Swapping side chains in a minibinder against a B12-binding domain

The target was a cobalamin B12-binding domain-containing protein from Bacillaceae, possibly a single domain of it. The site was largely helical, with a hydrophobic patch bordered by aromatic and polar side chains.

Target sequence: MFSHTDKLSTALLKGDYFTSWHIIQQHINDGLNTYFIFDNVIRNAMYEIGQMWEENLINVADEHLATSICDYVLTRYGFSNISQTGIQNRAMVFCIEGEDHYLGAKMAASVLQEAGWQVQYLGPNLPLEFALYSARKWKPEVIGLSVSLTLHLPKLKEYITALEQLPHKPTVIVGSRLLEKYDFTPYITKTTVTANRVTDLQQFIEQHMVNVNE

Starting 93-residue minibinder: GELTLDELLRMMARHFARNGLSEEDMRQVLKLNGLTDDEIDQAVGYVAREFPEIFSRIRGASERARRGPATLSPSTRRKLNKFLNENFKYLRQ

Computed backbone of the complex, before any changes:
Amino acid sequence: MFSHTDKLSTALLKGDYFTSWHIIQQHINDGLNTYFIFDNVIRNAMYEIGQMWEENLINVADEHLATSICDYVLTRYGFSNISQTGIQNRAMVFCIEGEDHYLGAKMAASVLQEAGWQVQYLGPNLPLEFALYSARKWKPEVIGLSVSLTLHLPKLKEYITALEQLPHKPTVIVGSRLLEKYDFTPYITKTTVTANRVTDLQQFIEQHMVNVNE
Amino acid sequence: GELTLDELLRMMARHFARNGLSEEDMRQVLKLNGLTDDEIDQAVGYVAREFPEIFSRIRGASERARRGPATLSPSTRRKLNKFLNENFKYLRQ
Repeated sequence: MFSHTDKLSTALLKGDYFTSWHIIQQHINDGLNTYFIFDNVIRNAMYEIGQMWEENLINVADEHLATSICDYVLTRYGFSNISQTGIQNRAMVFCIEGEDHYLGAKMAASVLQEAGWQVQYLGPNLPLEFALYSARKWKPEVIGLSVSLTLHLPKLKEYITALEQLPHKPTVIVGSRLLEKYDFTPYITKTTVTANRVTDLQQFIEQHMVNVNE
Repeated sequence: GELTLDELLRMMARHFARNGLSEEDMRQVLKLNGLTDDEIDQAVGYVAREFPEIFSRIRGASERARRGPATLSPSTRRKLNKFLNENFKYLRQ
């Protein structure tokens, strides 16, 4: 059941950047960390907007406006939290071809940057050919791949197979809210990492950084 | 306005054809979205008969799919509408 009482979703739908940022700033001032803000404040607002879209309470222009304002807020948040470390870890993050729900991938990229990683965020709707080209060139050790629609899952297997077989053997992390409801086993390998929430990505980063620090 | 079920099914068929996906891939996605084996046979058979040129371009498109049930049950229609609107609503411009 949905109720349109979320202050952030309301501000996003009005195109009100300043109110949207103020809400995020208040959570920061309350001492809440990036993982809480992304997994609860931003995720809940985006979920509410998605429900309104499904129920025809808003149209596509309304949804696009809200996404645009949220994108701007996330960009500002990311600049405030960039870590300046000598860490050599590299991650490449993008959405599967045809996937335009990109804010989850952007949040994943932001989390990696906050942890000090070098990140190439390639955005939504990236065909496999170009993902392979960029990954061969830059050789990221981690590839974050976002999928949000069950329709795209058959293509996910093709992506994972090709990316995991690159000569430098990157770890592929599949990010998706679909993991709450669906078994991804047919579409991934035993070495593929999955992340439903930004907190799942946090756990991966912490474990990976321990191994690197040996 | 809302897209009709036929329009949504056509969009699904085109998606599988354009992306080099197979009839088996389609059946697996439908199963993931809660359709029973009988309901999947209904859906795939309907696509095969209503959009034969598009269906023929789907990898592994079977002749036996065309011989499946002729109509979509109310349960199949409800499940297909839910699944297809969730996946294609954002892509309608």

All structures were computed, and whether a swap helped, hurt or preserved binding was likewise calculated rather than measured.

Binder helices 1, 2 and 6 gathered around the target's T150, L151 and P154, with helix 6 also reaching target W53 and H101. Each mutant carried one swap in the binder and was compared with the parent sequence, the best design up to that point.

The first swap, L32V, shortened a helix 2 leucine lying against target T150 and Y182. It left a predicted equally good binder, and the parent stayed. Valine lost T150 but kept Y182, so a smaller aliphatic group apparently sufficed.

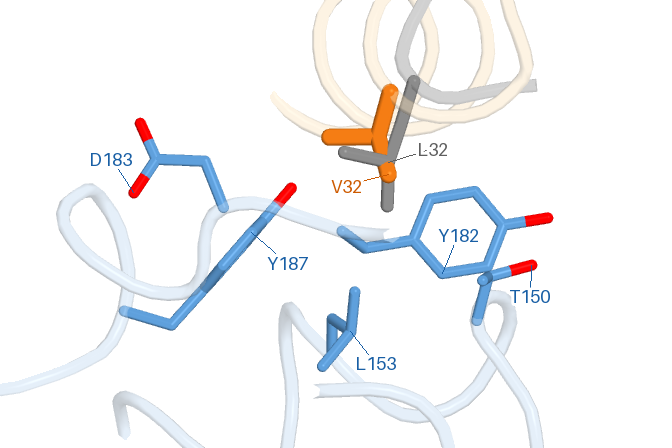
L32V near target T150, Y182 and Y187, with the old side chain gray, the new one orange and target residues blue. In every panel, a dashed line is a polar contact in that particular model; the text follows the consensus of the predictions, so the two can differ.

N19R replaced a helix 1 asparagine resting on target K155. The predicted interaction benefited, and this mutant became the parent. Arginine only grazed target G98 and K155, while binder L21 gained contact with K155. That modest repacking did not clearly explain the gain.

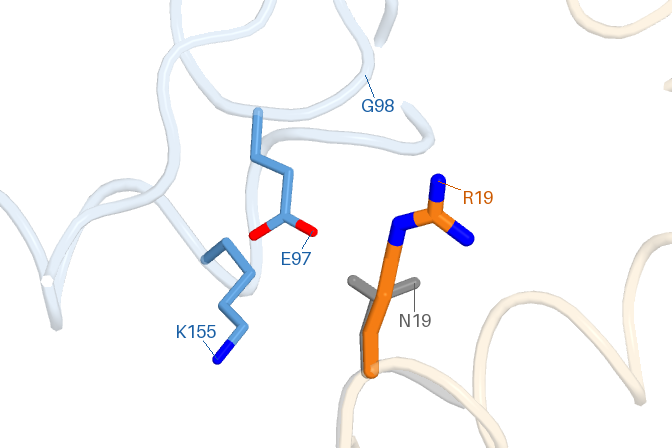
N19R with target E97, G98 and K155.

F88I exchanged a helix 6 phenylalanine that met target L151. The mutant was predicted to bind far more loosely than the parent. Isoleucine made no lasting contact, and binder H15 lost its hydrogen bond to the L151 backbone. Binder V29 and L91 picked up L151, but seemingly could not replace the broad ring.

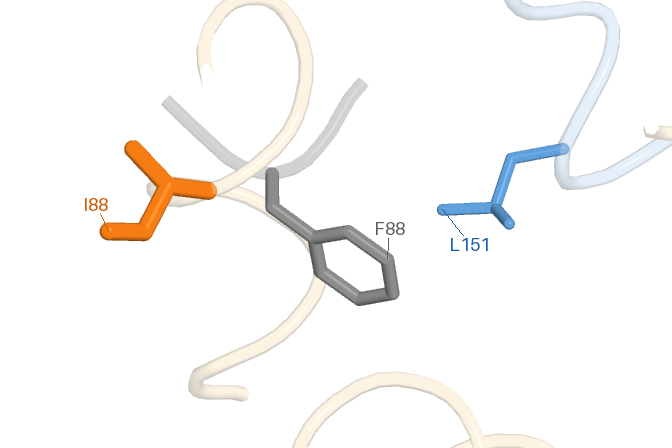
F88I with target L151.

F83W enlarged another helix 6 phenylalanine touching target L151. With it in place, predicted binding fell, and the parent stayed. Tryptophan kept L151 and hydrogen-bonded to target T150, but binder N87 lost its bonds to T150, perhaps a poor trade in this parent.

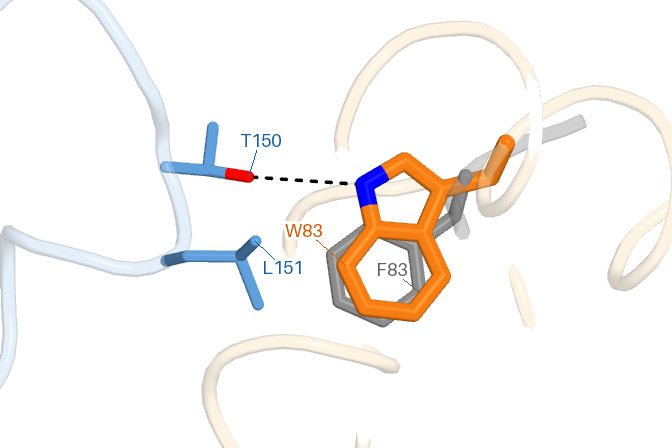
F83W with target T150 and L151.

F16L changed a helix 1 phenylalanine, also against target L151. It left a weaker predicted binder. Leucine held no consistent contact, and binder H15 lost its backbone hydrogen bond. Although binder R19 gained a salt bridge to target E97, the ring's cover of L151 probably mattered more.

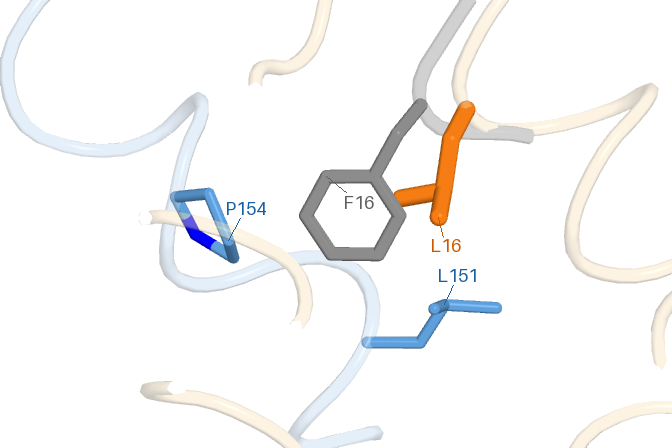
F16L with target L151 and P154.

D25I replaced a helix 2 aspartate lying on target P154. The modelled interaction suffered badly. Isoleucine still touched the proline, but binder H15 came off target L151 and binder L21 off P154. A hydrophobic group might seem to suit proline, yet this branched one may have shifted its neighbours.

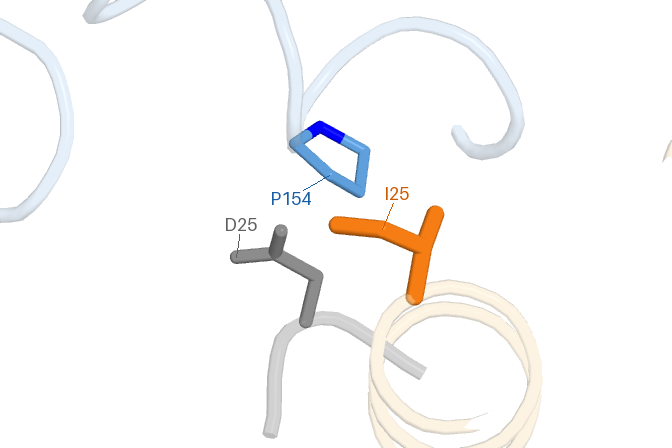
D25I with target P154.

N33F swapped a helix 2 asparagine that touched and hydrogen-bonded to target T150. Binding was predicted to be much looser than the parent's. Phenylalanine merely brushed target Y182, and binder L32 also lost T150. The likely cost was depriving the threonine of a polar partner.

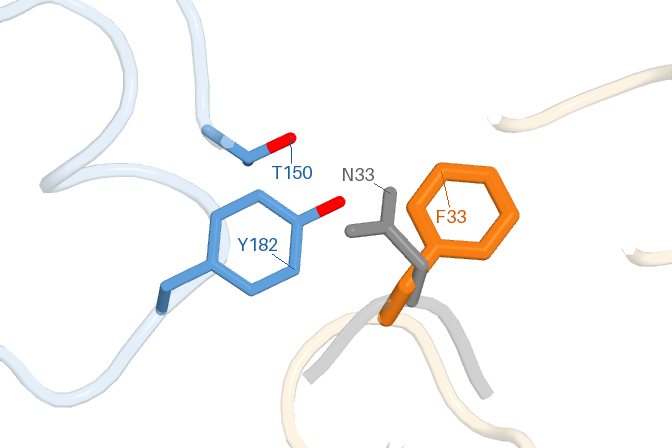
N33F with target T150 and Y182.

R19H revisited the arginine skimming target G98 and K155. With histidine there, predicted binding fell, so arginine stayed. The ring settled against target E97 and K155, but binder N87 lost a hydrogen bond to target T150 and binder K89 left target E54. Those distant losses may have outweighed the closer local fit.

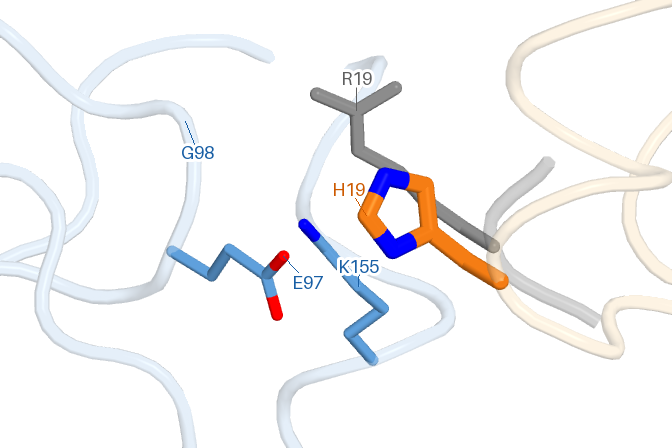
R19H with target E97, G98 and K155.

L32S put a small polar group in place of the leucine against target T150 and Y182. It left a far weaker predicted binder. The complex could not be modelled reliably, so there were no contacts to read. Since valine had been tolerated, the position probably needed some hydrophobic bulk.

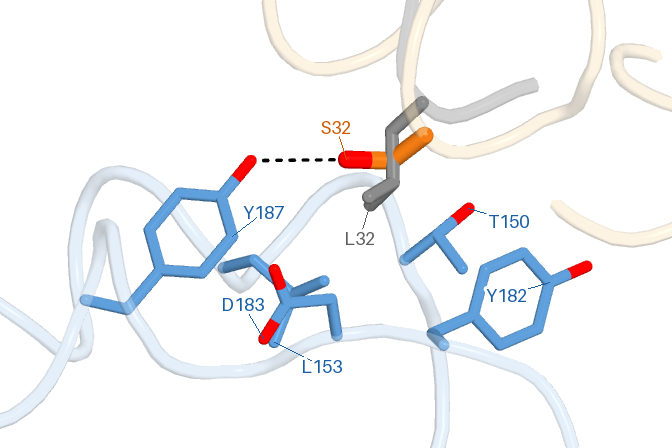
L32S with target T150, Y182 and Y187.

H15K replaced the helix 1 histidine that lay on target L151 and hydrogen-bonded to its backbone. The predicted interaction suffered greatly. Lysine made only glancing contact with L151 and lost the bond, and other contacts slipped across the site. A flexible chain presumably could not match a ring that both packed and bonded.

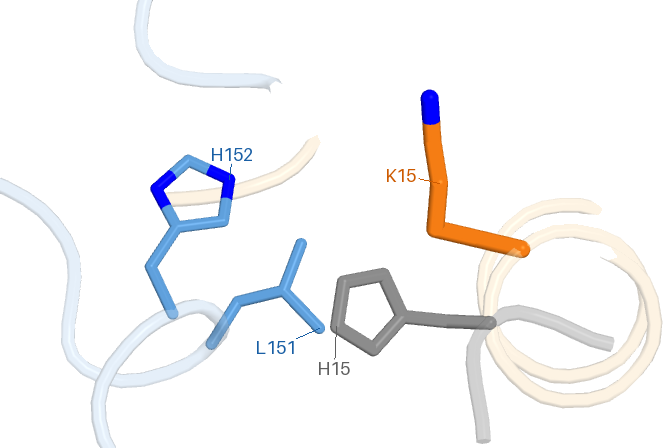
H15K with target L151 and H152.

N33H returned to the asparagine bonded to target T150. This mutant was predicted to bind more tightly and became the parent, keeping R19. Histidine preserved the hydrogen bond and packing with T150 and added target Y182. Set beside phenylalanine, it suggested that a ring helped here provided it could still bond to the threonine.

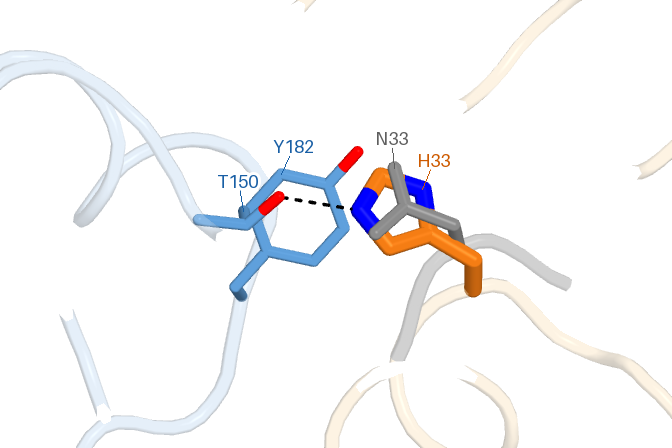
N33H with target T150 and Y182.

R18D reversed the charge of a helix 1 residue with no persistent target contact. With it in place, predicted binding rose, and it joined R19 and H33 in the parent. Aspartate made no lasting contact either, though binder Q93 gained target V60. The contacts offered little explanation, and an indirect effect on charge or helix position was only a guess.

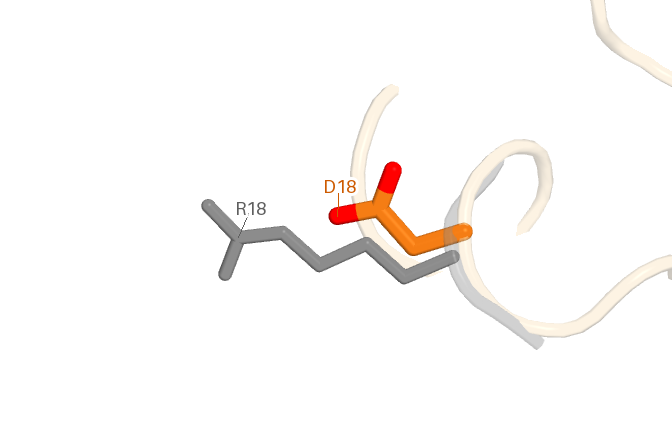
R18D, with no target residue close enough to draw.

Y90H changed a helix 6 tyrosine nestled against target W53, H101 and L149. It left a binder predicted to be about as good, and tyrosine stayed. Histidine gave up W53 and H101, kept L149, and touched and hydrogen-bonded to target E54. The polar gain plausibly offset the lost aromatic packing.

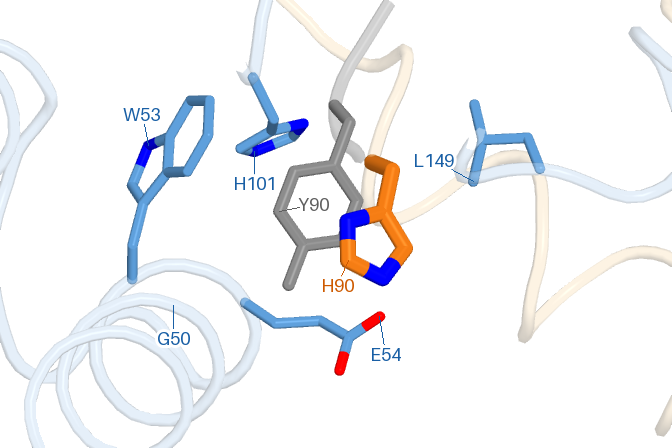
Y90H with target W53, E54, H101 and L149.

L32Y enlarged the leucine, which now touched target T150, Y182 and Y187. The computed interaction suffered severely. Tyrosine lost T150, kept both target tyrosines, reached target L153 and bonded to the target D183 backbone. However, binder Q28 lost target P186 and Y187, and binder H33 lost Y182. The ring probably crowded a space suited to leucine or valine.

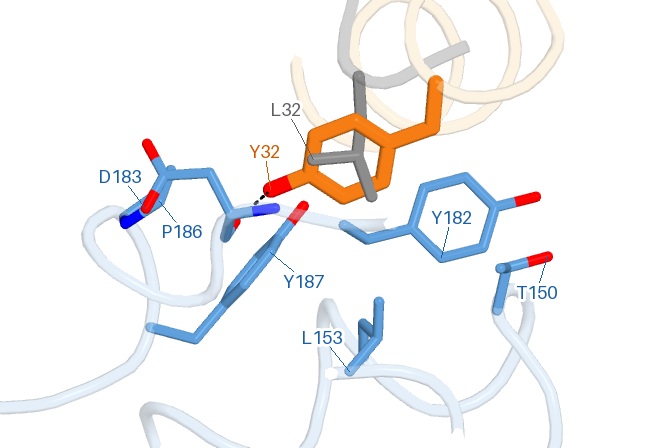
L32Y with target T150, L153, Y182, D183 and Y187.

F83W came up again, replacing the phenylalanine on target L151 in a parent that now carried D18 and H33. Predicted binding was on par with that parent, which was retained. Tryptophan kept L151, and this time binder N87 kept its bonds. The swap's cost therefore seemed to depend on its background.

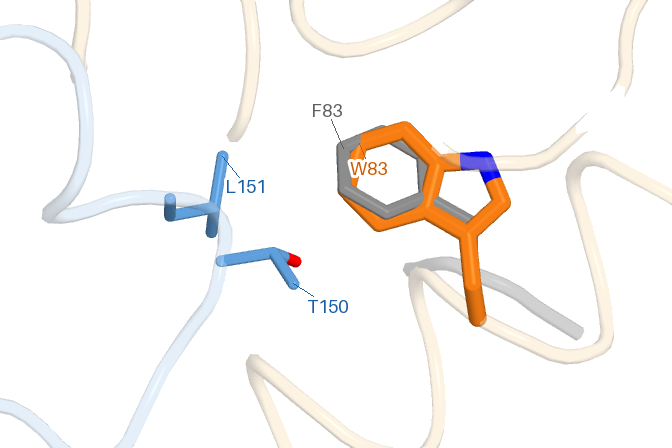
F83W in the later parent, with target T150 and L151.

N87H replaced a helix 6 asparagine that touched target L149 and L151 and hydrogen-bonded to target T150 and the backbone of T150 and L151. With it in place, predicted binding fell. Histidine kept the packing and the T150 side-chain bond but lost the backbone bonds, which the compact amide was probably better shaped to make.

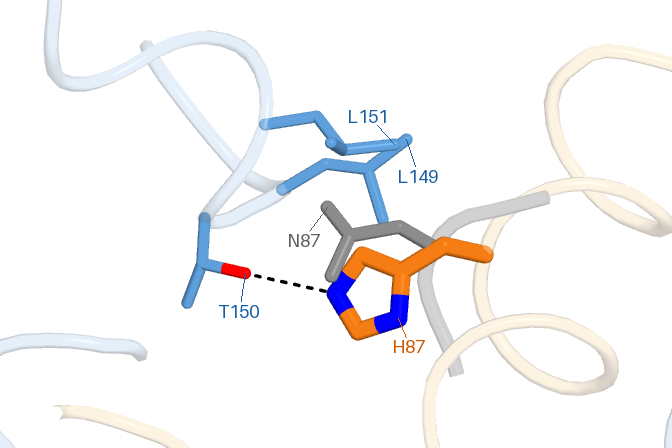
N87H with target L149, T150 and L151.

F83R put a charge in place of the phenylalanine against target L151. It left a weaker predicted binder. Arginine found no stable contact, and binder N87 lost its bond to the L151 backbone. Both aromatics had held L151, suggesting that a hydrophobic face suited this position better.

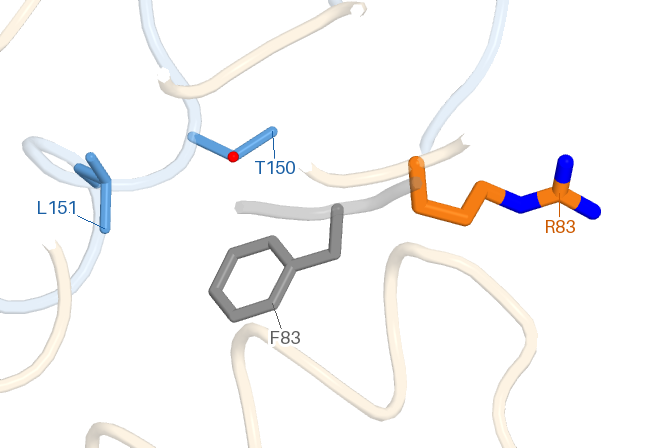
F83R with target T150 and L151.

The best design overall carried R18D, N19R and N33H. It was predicted to bind far better than the start, with a confidently modelled interface.

Final sequence: GELTLDELLRMMARHFADRGLSEEDMRQVLKLHGLTDDEIDQAVGYVAREFPEIFSRIRGASERARRGPATLSPSTRRKLNKFLNENFKYLRQ

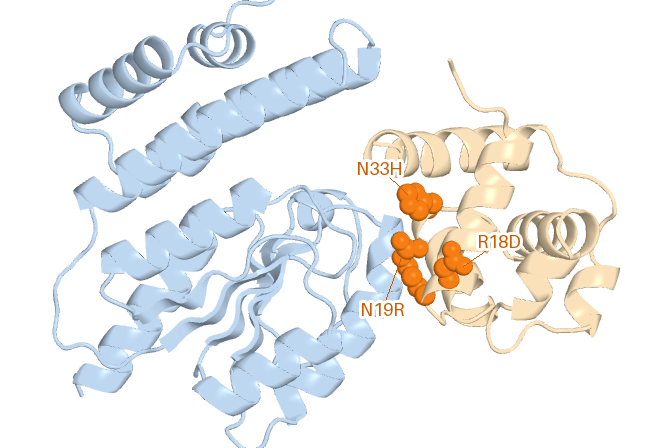
The final complex, with the target pale blue, the binder pale orange and side chains differing from the start as orange spheres.

The predictions favored a binder that surrounded target L151 with the phenylalanines at 16, 83 and 88 and satisfied the nearby backbone with H15 and N87. Beside target T150 and Y182, they favored a hydrogen-bonding ring at binder position 33 and a medium aliphatic side chain at 32. Binder position 25 did better with aspartate than isoleucine, and 90 accepted tyrosine or histidine. At the margin, binder D18 and R19 were preferred for unclear reasons. The swaps to avoid, by these predictions, were those that traded the rings around target L151 for aliphatic or charged chains, made binder position 32 tiny and polar or bulky, or gave up the hydrogen bonds to target T150 and the adjoining backbone.